The target is a bacterial protein of the YjbQ family. Its site combines a strand near the start of the chain, a neighboring helix and several loops, offering backbone hydrogen bonds, small nonpolar patches and a scattering of charges.

The target's sequence: MHKLAVQTERKTQLLDITAEVGQAVKGAAGGAAVVFVPHTTAGIVLQASGEGATAVAADLEAALEQLVDEAWSWQHTTEGDRNPWAHVRSALTASSITIPLEDGELALGDLQTIFLCEFEGPRERKIYVTVI

The starting design, a 94-residue minibinder: GARERFRELVRLLYRRFSSEASIFYNLRRGYVKVLVVEPAEDDDDEVVILFSSLTVYLEGDEIKIEESIAPGFSERLKAVLRRAKALVERFIAQ

Computed backbone of the complex, before any changes:
């Protein structure tokens, strides 16, 4: 298992980690990579980027912020973590994804991009990558 | 066109930097990342992999640059990214 650390730069951010995951699995002997986000205020998604889809990440950032209103009445407000909306936004995404490997490379679609979803940034975030 | 110009830039980056960094690209996305890696320890003394990178991509017909430098990265590896950035900036200016 590889433990990656990446730095997010914004409160809500879809960060392209495709190259980082690709580097971690490069040349590995296995059929698939499991990519896991061990955080309750972050997540992971596969989505389009580039070539006519350059705005998709920004649209997702905006939509996830709008779908979960920070002004709602929240119960998770008295612990050391004052970000209940970030927990809910994280739950709207995945904690892990599985990507097939072909000859030690991620078998992603043409524009398919691995996004770390930050909901409480900027922060250093861990990502676990296991080849199975 | 802009795509062909971008392909030329990707080839140039690969030729100059593939021995010092990992070059990840997707020509359909109009994207290339010059990636350097360094082991570190987190607050729990676990070994993690840190990344610093220069990302270069097409937005319409324009070439854009984004940097991501992890804190405490070695000066030698940061210099690789600085040289890569300078190369891209010269390429854009011509």
């Amino acid at each position: 298992m590889h433990k990656l650390a990446v730095q997010t730069e914004r409160k809500t951010q879809l960060l392209d980690i495709t190259a980082e995951v690709g580097q971690a699995v490069k040349g590995a002997a296995g059929g698939a990579a499991v990519v896991f986000v061990p955080h309750t205020t972050a997540g992971i998604v596969l989505q389009a980027s580039g070539e006519g889809a350059t705005a998709v990440a920004a649209d997702l950032e905006a939509a996830l912020e709008q779908l979960v209103d920070e002004a709602w009445s929240w119960q998770h407000t008295t612990e050391g973590d004052r970000n209940p909306w970030a927990h809910v936004r994280s739950a709207l995404t995945a904690s892990s994804i599985t990507i097939p490997l072909e000859d030690g490379e991620l078998a992603l679609g043409d524009l398919q991009t691995i996004f770390l979803c930050e909901f409480e940034g900027p922060r250093e975030r861990k990502i676990y990558v296991t080849v199975i | 066109g802009a795509r062909e110009r971008f392909r030329e830039l990707v080839r140039l980056l690969y030729r100059r930097f593939s021995s010092e960094a990992s070059i990840f690209y997707n020509l359909r996305r109009g994207y290339v990342k010059v990636l350097v890696v360094e082991p570190a320890e987190d607050d729990d003394d676990e070994v993690v992999i840190l990344f610093s990178s220069l990302t270069v991509y097409l937005e319409g017909d324009e070439i854009k640059i984004e940097e991501s430098i992890a804190p405490g990265f070695s000066e030698r590896l940061k210099a690789v990214l600085r040289r890569a950035k300078a190369l891209v900036e010269r390429f854009i200016a011509q």

Nothing here is measured: the structures are predictions, and each outcome comes from comparing how the modelled interfaces score. Every step applies one or more mutations to the working design, meaning the best binder so far.

Step 1 is D42→P, in the binder's second strand, where the aspartate forms a salt bridge with target K126. Predicted affinity stays about level, so the working design is unchanged. Proline makes no lasting contact, while binder F51 gains a backbone hydrogen bond to target A5. The salt bridge seems dispensable, or else small shifts elsewhere make up for it.

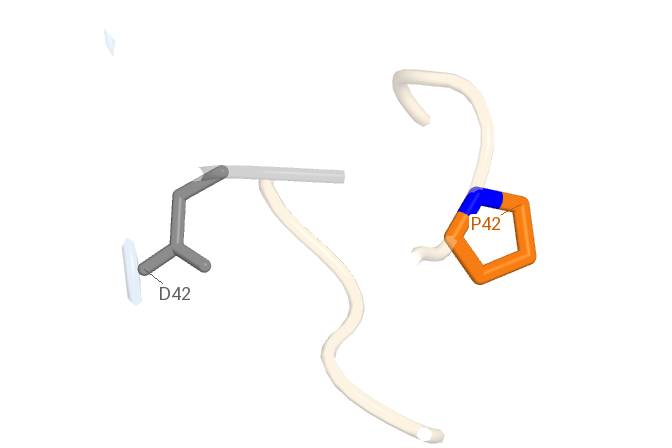
D42→P with the old binder laid onto the new pose, the old side chain gray and the new one orange; target residues, blue in close-ups, are too distant to appear here. Dashes in these pictures mark polar contacts in a single prediction; the text counts only contacts that most of the models share.

Step 2, V48→P, changes a third-strand valine that rests against target K3 and A5. The result is a predicted loss. Proline still touches both and adds target L4, but binder F24, K33 and L35 each lose a contact with the target helix. Proline suits strands poorly and may distort this one right beside binder I49, which pairs with the target's backbone.

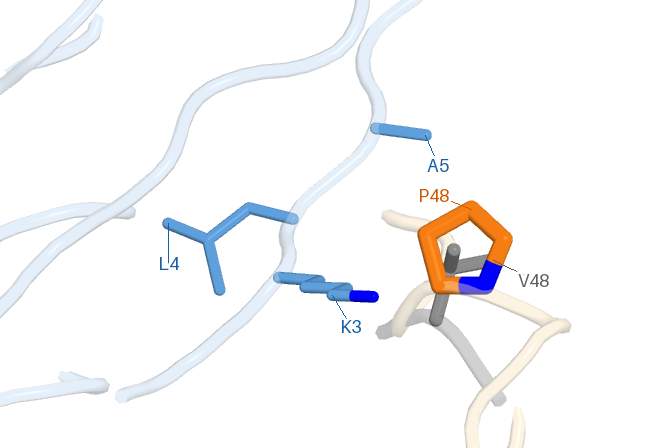
V48→P beside target K3, L4 and A5.

In step 3, L35→K replaces a second-strand leucine lying across A19, E20 and Q23 of the target helix. Predicted affinity falls sharply, and the binder can no longer be placed reliably. Although lysine might pair with target E20, the spot probably needs nonpolar packing more than it needs a charge.

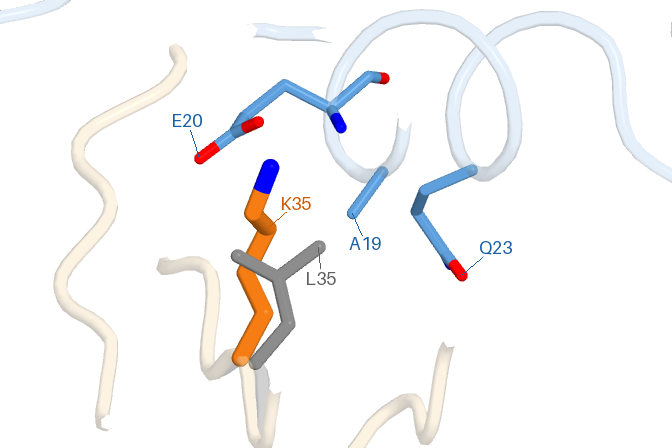
L35→K laid onto the earlier design's pose, with target A19, E20 and Q23.

Step 4 tries K33→Y on the same strand. This lysine touches target A19 and forms a salt bridge with target E20. The mutation is predicted to destabilize the complex greatly. There is no trustworthy pose to inspect, but tyrosine gives up the charge pairing, and its ring may fit badly against the helix.

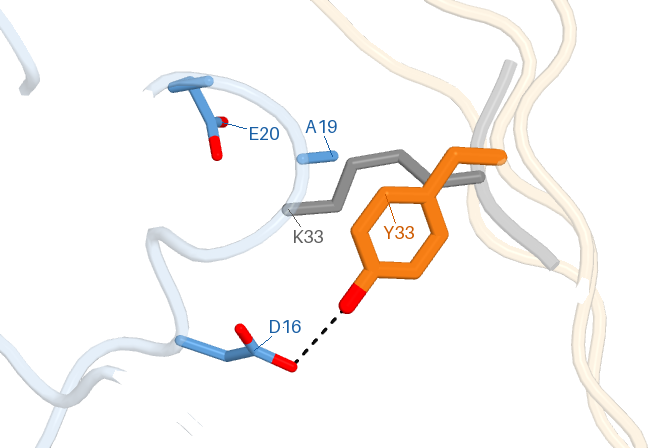
K33→Y near target D16, A19 and E20.

Step 5 combines R3→K + F24→I + E46→W + F51→Q. Binder R3 touches target E51, and binder E46 pairs with target K3. Of the two phenylalanines, F24 covers target A19, G22 and Q23, and F51 covers target L4, E20 and Q23. The variant is far inferior by the score, and its placement is uncertain. Removing both rings from the helix is a plausible cause, though no single mutation can be blamed.

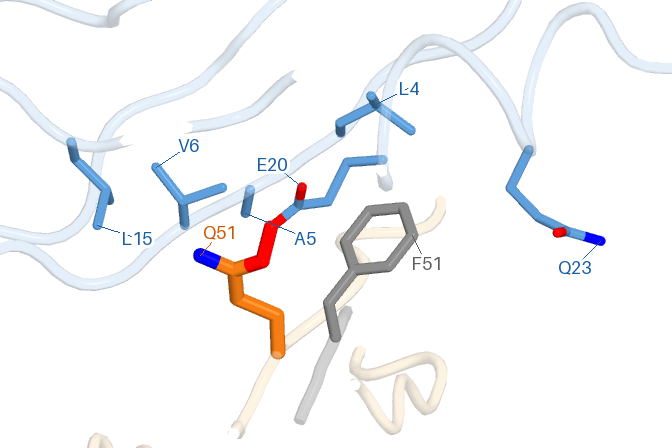
F51→Q among target L4, A5, V6, L15, E20 and Q23.

Step 6 makes F24→L alone, changing the first-strand ring that lies over target A19, G22 and Q23. Predicted affinity falls. Leucine reaches only target A19, and nearby binder S22 loses its hydrogen bond to target Q23. A broad, flat ring appears to cover this part of the helix better than a smaller, branched side chain.

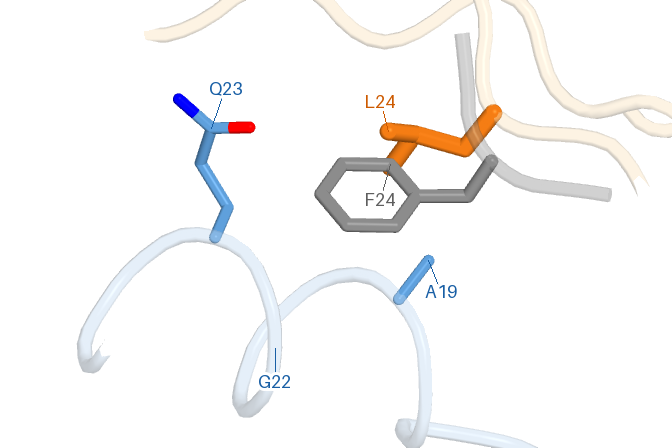
F24→L opposite target A19, G22 and Q23.

Step 7 is F24→L + R28→Q + R29→Q + F51→A. Along with the two helix-facing rings, it replaces two loop arginines: R28 forms salt bridges with target E51 and D110, and R29 with target D16. Together they give a predicted loss. Those bridges vanish, though binder Q29 hydrogen bonds to the backbone of the target loops, and binder A51 to that of target A5. Since F24→L is unfavorable by itself, the cost of the other mutations is unclear.

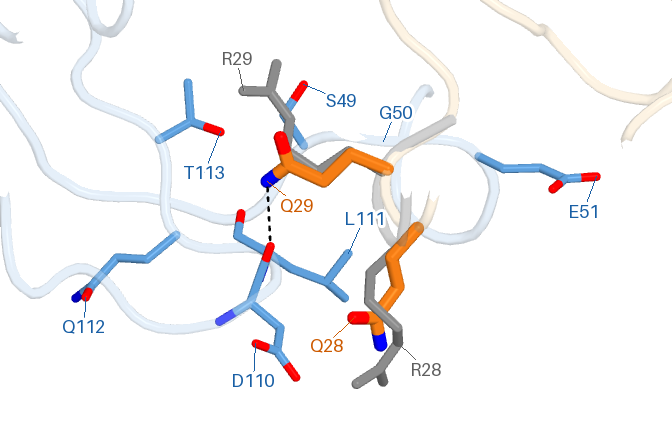
R28→Q and R29→Q with target residues including S49, E51, D110 and L111.

In step 8, E46→F puts a ring in place of the third-strand glutamate paired with target K3. By the score it is a draw, and the mutation is not kept. Phenylalanine finds no stable partner, while binder Y31 gains contact with target D16. This salt bridge, too, looks like one the interface can spare.

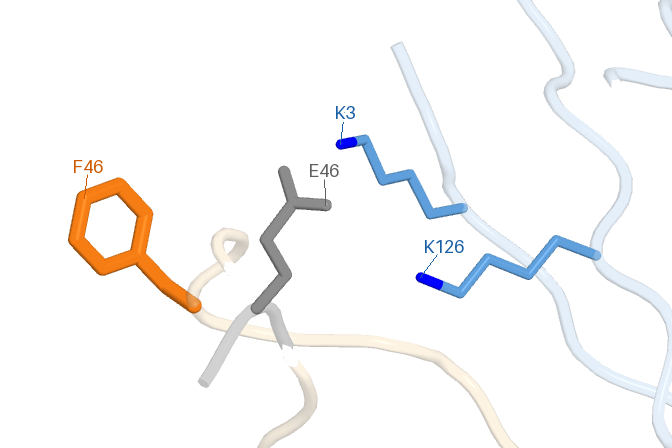
E46→F with target K3 and K126.

Step 9 brings R29→K + L35→H + I49→L + F51→V. Binder R29 pairs with target D16, binder L35 and F51 lean on the helix, and binder I49 makes backbone hydrogen bonds to target K3 and A5. A large predicted loss follows, with no dependable pose. Disturbing several nonpolar residues at once may undo the central packing, but their effects cannot be separated.

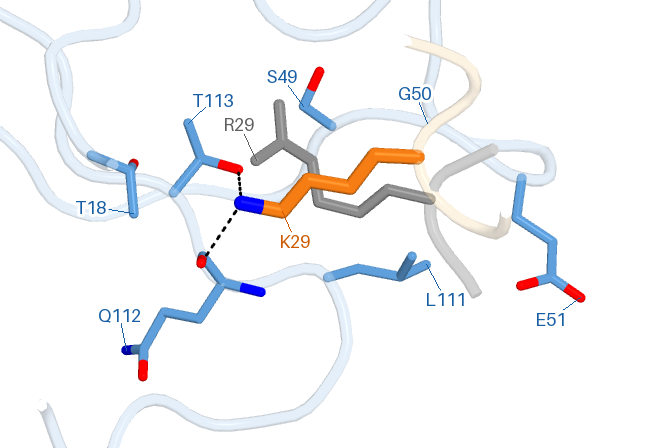
R29→K with target residues including T18, S49, L111 and T113.

Step 10, K33→F, returns to the lysine that meets target A19 and E20. Predicted affinity drops steeply, and the binder's position is unresolved. Phenylalanine fares like tyrosine, which suggests that the trouble is the missing charge or the rigid ring, rather than tyrosine's hydroxyl.

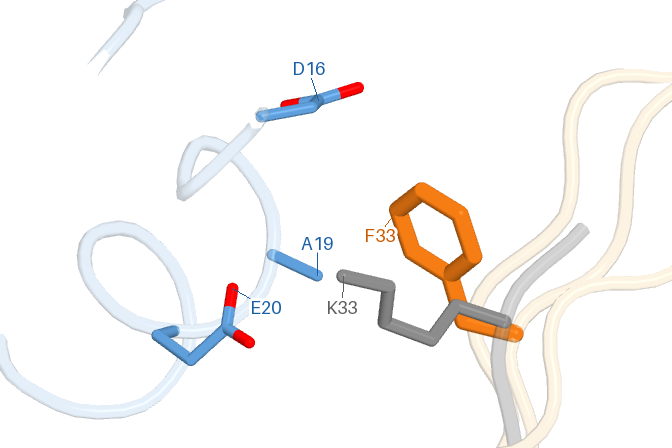
K33→F near target D16, A19 and E20.

Step 11 reverses a charge with R29→D. The arginine bridges to target D16 and lies against target S49, L111 and T113. Predicted affinity hardly moves, and the working design keeps its arginine. Aspartate only grazes target S49 and L111, so this well-connected loop position apparently contributes less than its contacts suggest.

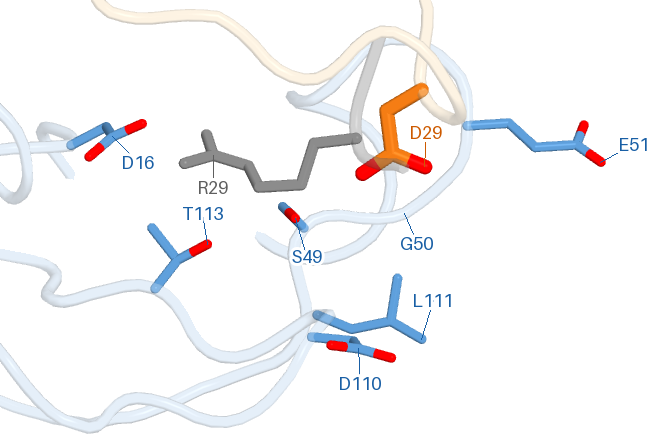
R29→D with target residues including D16, S49, L111 and T113.

Step 12 is R3→L + Y31→W + E46→I + F51→Y. Binder R3 and E46 meet target E51 and K3 respectively, binder Y31 brushes target D16 and A19, and binder F51 sits between target L4 and the helix. The set is predicted to destabilize the complex severely, leaving no clear binding mode. A hydroxyl may be awkward in the space around binder position 51, but any of the mutations could contribute.

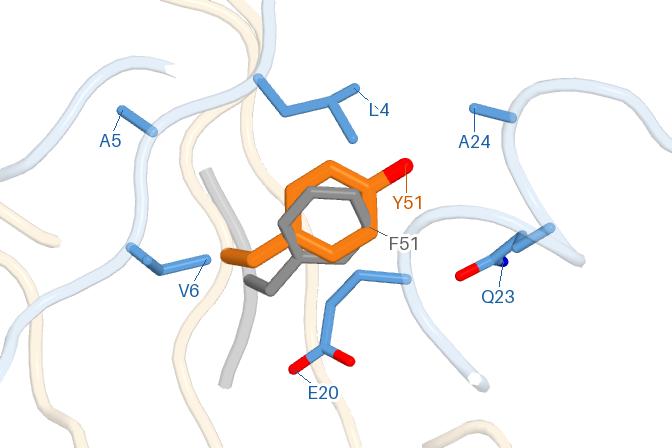
F51→Y among target L4, A5, V6, E20, Q23 and A24.

Step 13 tries L35→R at the leucine spanning target A19, E20 and Q23. This design is far inferior by the score and cannot be positioned with confidence. Arginine and lysine behave alike here, strengthening the inference that a long, positively charged side chain cannot replace leucine's packing.

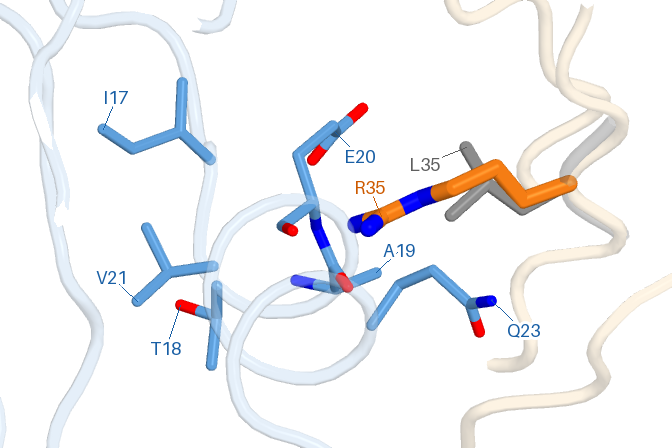
L35→R laid onto the earlier design's pose, with target residues including A19, E20 and Q23.

Step 14, A70→L, changes a loop alanine that has no consistent contact with the target. It gives a large predicted gain and becomes the working design. Leucine reaches target A5, V6, Q7 and E124. Binder F51 also gains contact with target V6 and a backbone hydrogen bond to target A5, and binder D42 pairs with target K3. The longer nonpolar side chain probably covers strand surface that alanine cannot reach, adding an anchor beside the paired backbones.

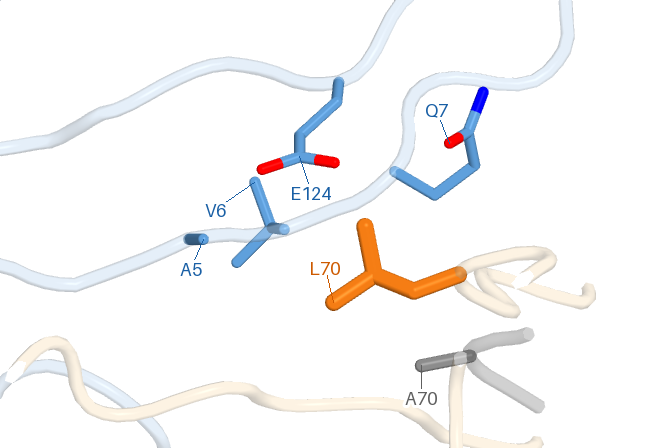
A70→L beside target A5, V6, Q7 and E124.

Step 15 applies K33→N + L35→K + D42→H + V47→I. Binder K33 now bonds to target E20 and the backbone of target D16, and binder L35 rests on target A19 and E20. Binder D42 pairs with target K3, which binder V47 only skims. Predicted affinity falls a long way, and no reliable pose emerges. L35→K, damaging alone in step 3, could be enough to explain this, although losing the lysine at 33 may add to it.

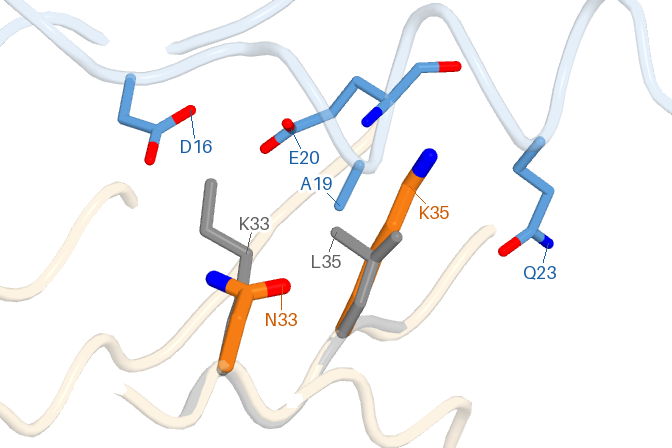
L35→K and K33→N laid onto the earlier design's pose, with target D16, A19, E20 and Q23.

Step 16 is E46→R + V48→N + S68→H + L70→A. Binder E46 and V48 contact target K3, binder S68 hydrogen bonds to the backbone of target Q7, and binder L70 covers target A5 through Q7 and E124. The predicted loss is large. Binder N48 adds hydrogen bonds to target M1 and K3, but alanine loses the leucine's contacts, histidine scarcely reaches target Q7, and the backbone bonds to target A5 disappear. Undoing step 14 likely accounts for part of the effect.

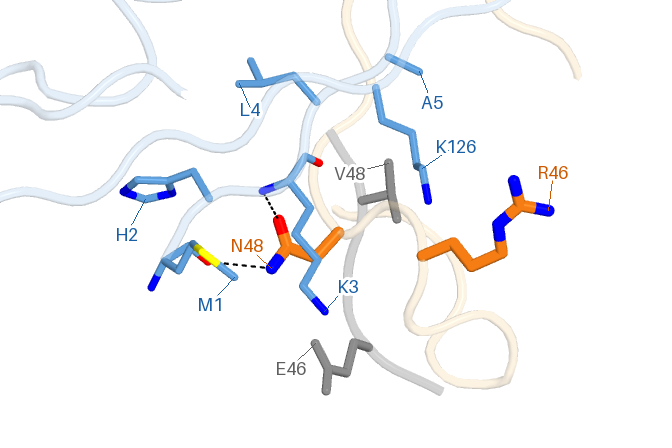
V48→N and E46→R with target M1 through A5 and K126.

Step 17 introduces F24→Y + R28→K + Y31→I + G72→N. Binder F24 touches target A19 and Q23, binder R28 pairs with target D110, and binder Y31 leans on target D16; the loop glycine has no regular partner. The combination is predicted to stabilize the complex and is carried forward. Tyrosine keeps the contact with target A19, and lysine both pairs with and lies against target D110. Isoleucine only brushes target D16, and asparagine makes no sustained contact. These modest changes do not explain the gain or single out a mutation.

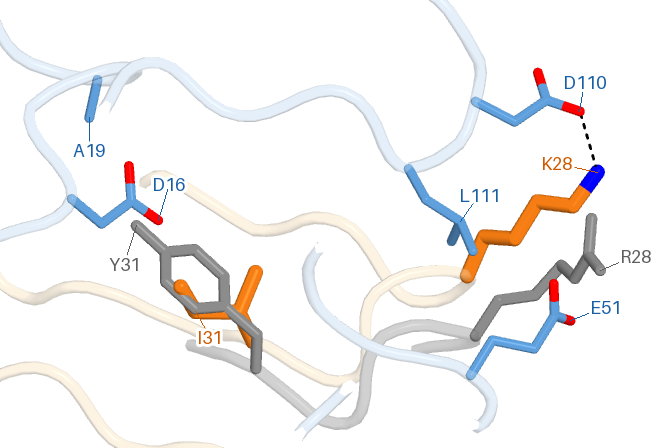
R28→K and Y31→I with target D16, A19, E51, D110 and L111.

Step 18 makes F51→I, where the ring contacts target L4 and E20 and the backbone bonds to target A5. The two designs are about equal by the score, so phenylalanine stays. Isoleucine preserves all those interactions, suggesting that a bulky nonpolar side chain is sufficient here, with or without a ring.

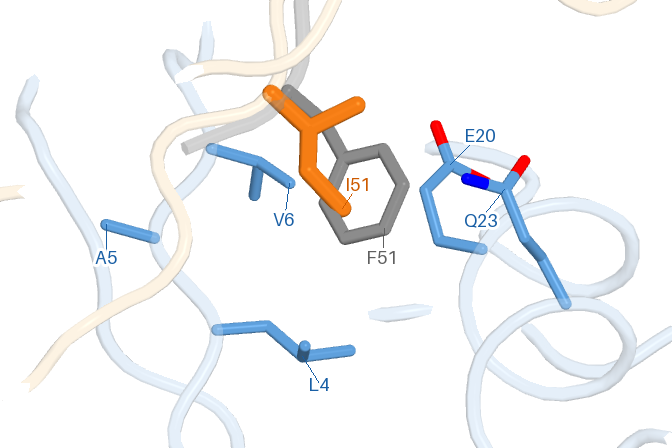
F51→I among target L4, A5, V6, E20 and Q23.

Step 19, S68→P, replaces the fourth-strand serine that hydrogen bonds to the backbone of target Q7. Predicted affinity falls sharply. That bond is gone, and binder E66 loses both its salt bridge to target R10 and its hydrogen bond to target Q13. Proline cannot donate a hydrogen bond and restricts the backbone, so it probably displaces this stretch of the binder.

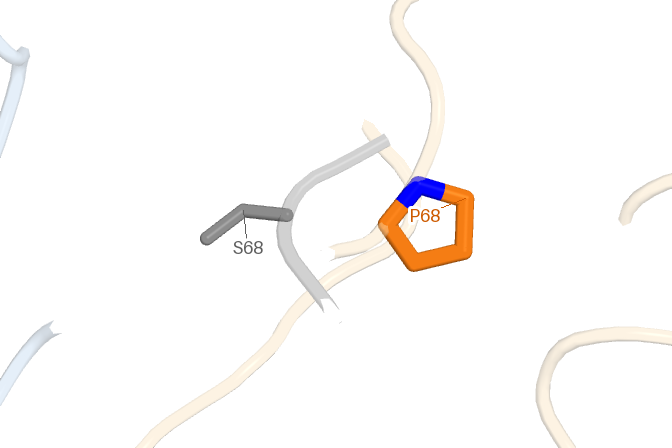
S68→P with the old binder laid onto the new pose and no target residue near enough to draw.

The best design overall is the one from step 17, carrying F24→Y + R28→K + Y31→I + A70→L + G72→N. It is far superior to the start by the score, and its interface is predicted with confidence.

Its sequence: GARERFRELVRLLYRRFSSEASIYYNLKRGIVKVLVVEPAEDDDDEVVILFSSLTVYLEGDEIKIEESILPNFSERLKAVLRRAKALVERFIAQ

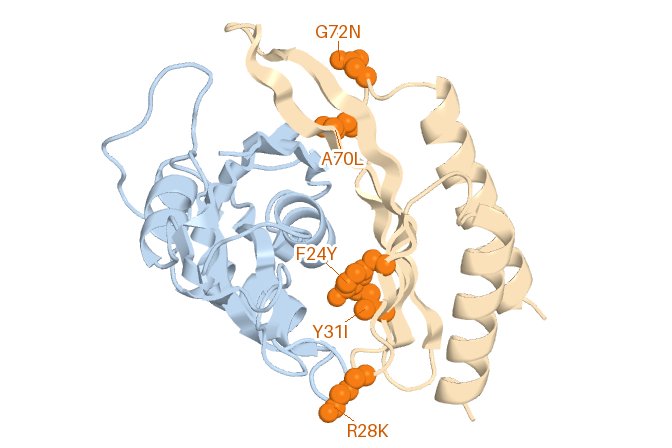
The whole final complex, with the target pale blue, the binder pale orange and side chains that differ from the start as orange spheres.

For this target, the predictions favor a binder that pairs with the exposed strand and packs nonpolar side chains around it. Binder I49 and F51 supply backbone hydrogen bonds to target K3 and A5, with either phenylalanine or isoleucine serving at 51. Leucine at binder position 70, against target V6, Q7 and E124, gives the clearest single predicted gain. Nearby, binder S68 bonds to the backbone of target Q7 and may help hold binder E66 against target R10 and Q13.

Along the target helix, the predictions favor leucine at binder position 35, lysine at 33 to meet target E20, and an aromatic ring at 24 over target A19. The salt bridges from binder positions 29, 42 and 46 look more negotiable, since each can be removed individually from the starting design with little predicted effect. The changes to avoid in the binder are a positive charge at 35, an aromatic ring at 33, and proline at strand positions 48 and 68.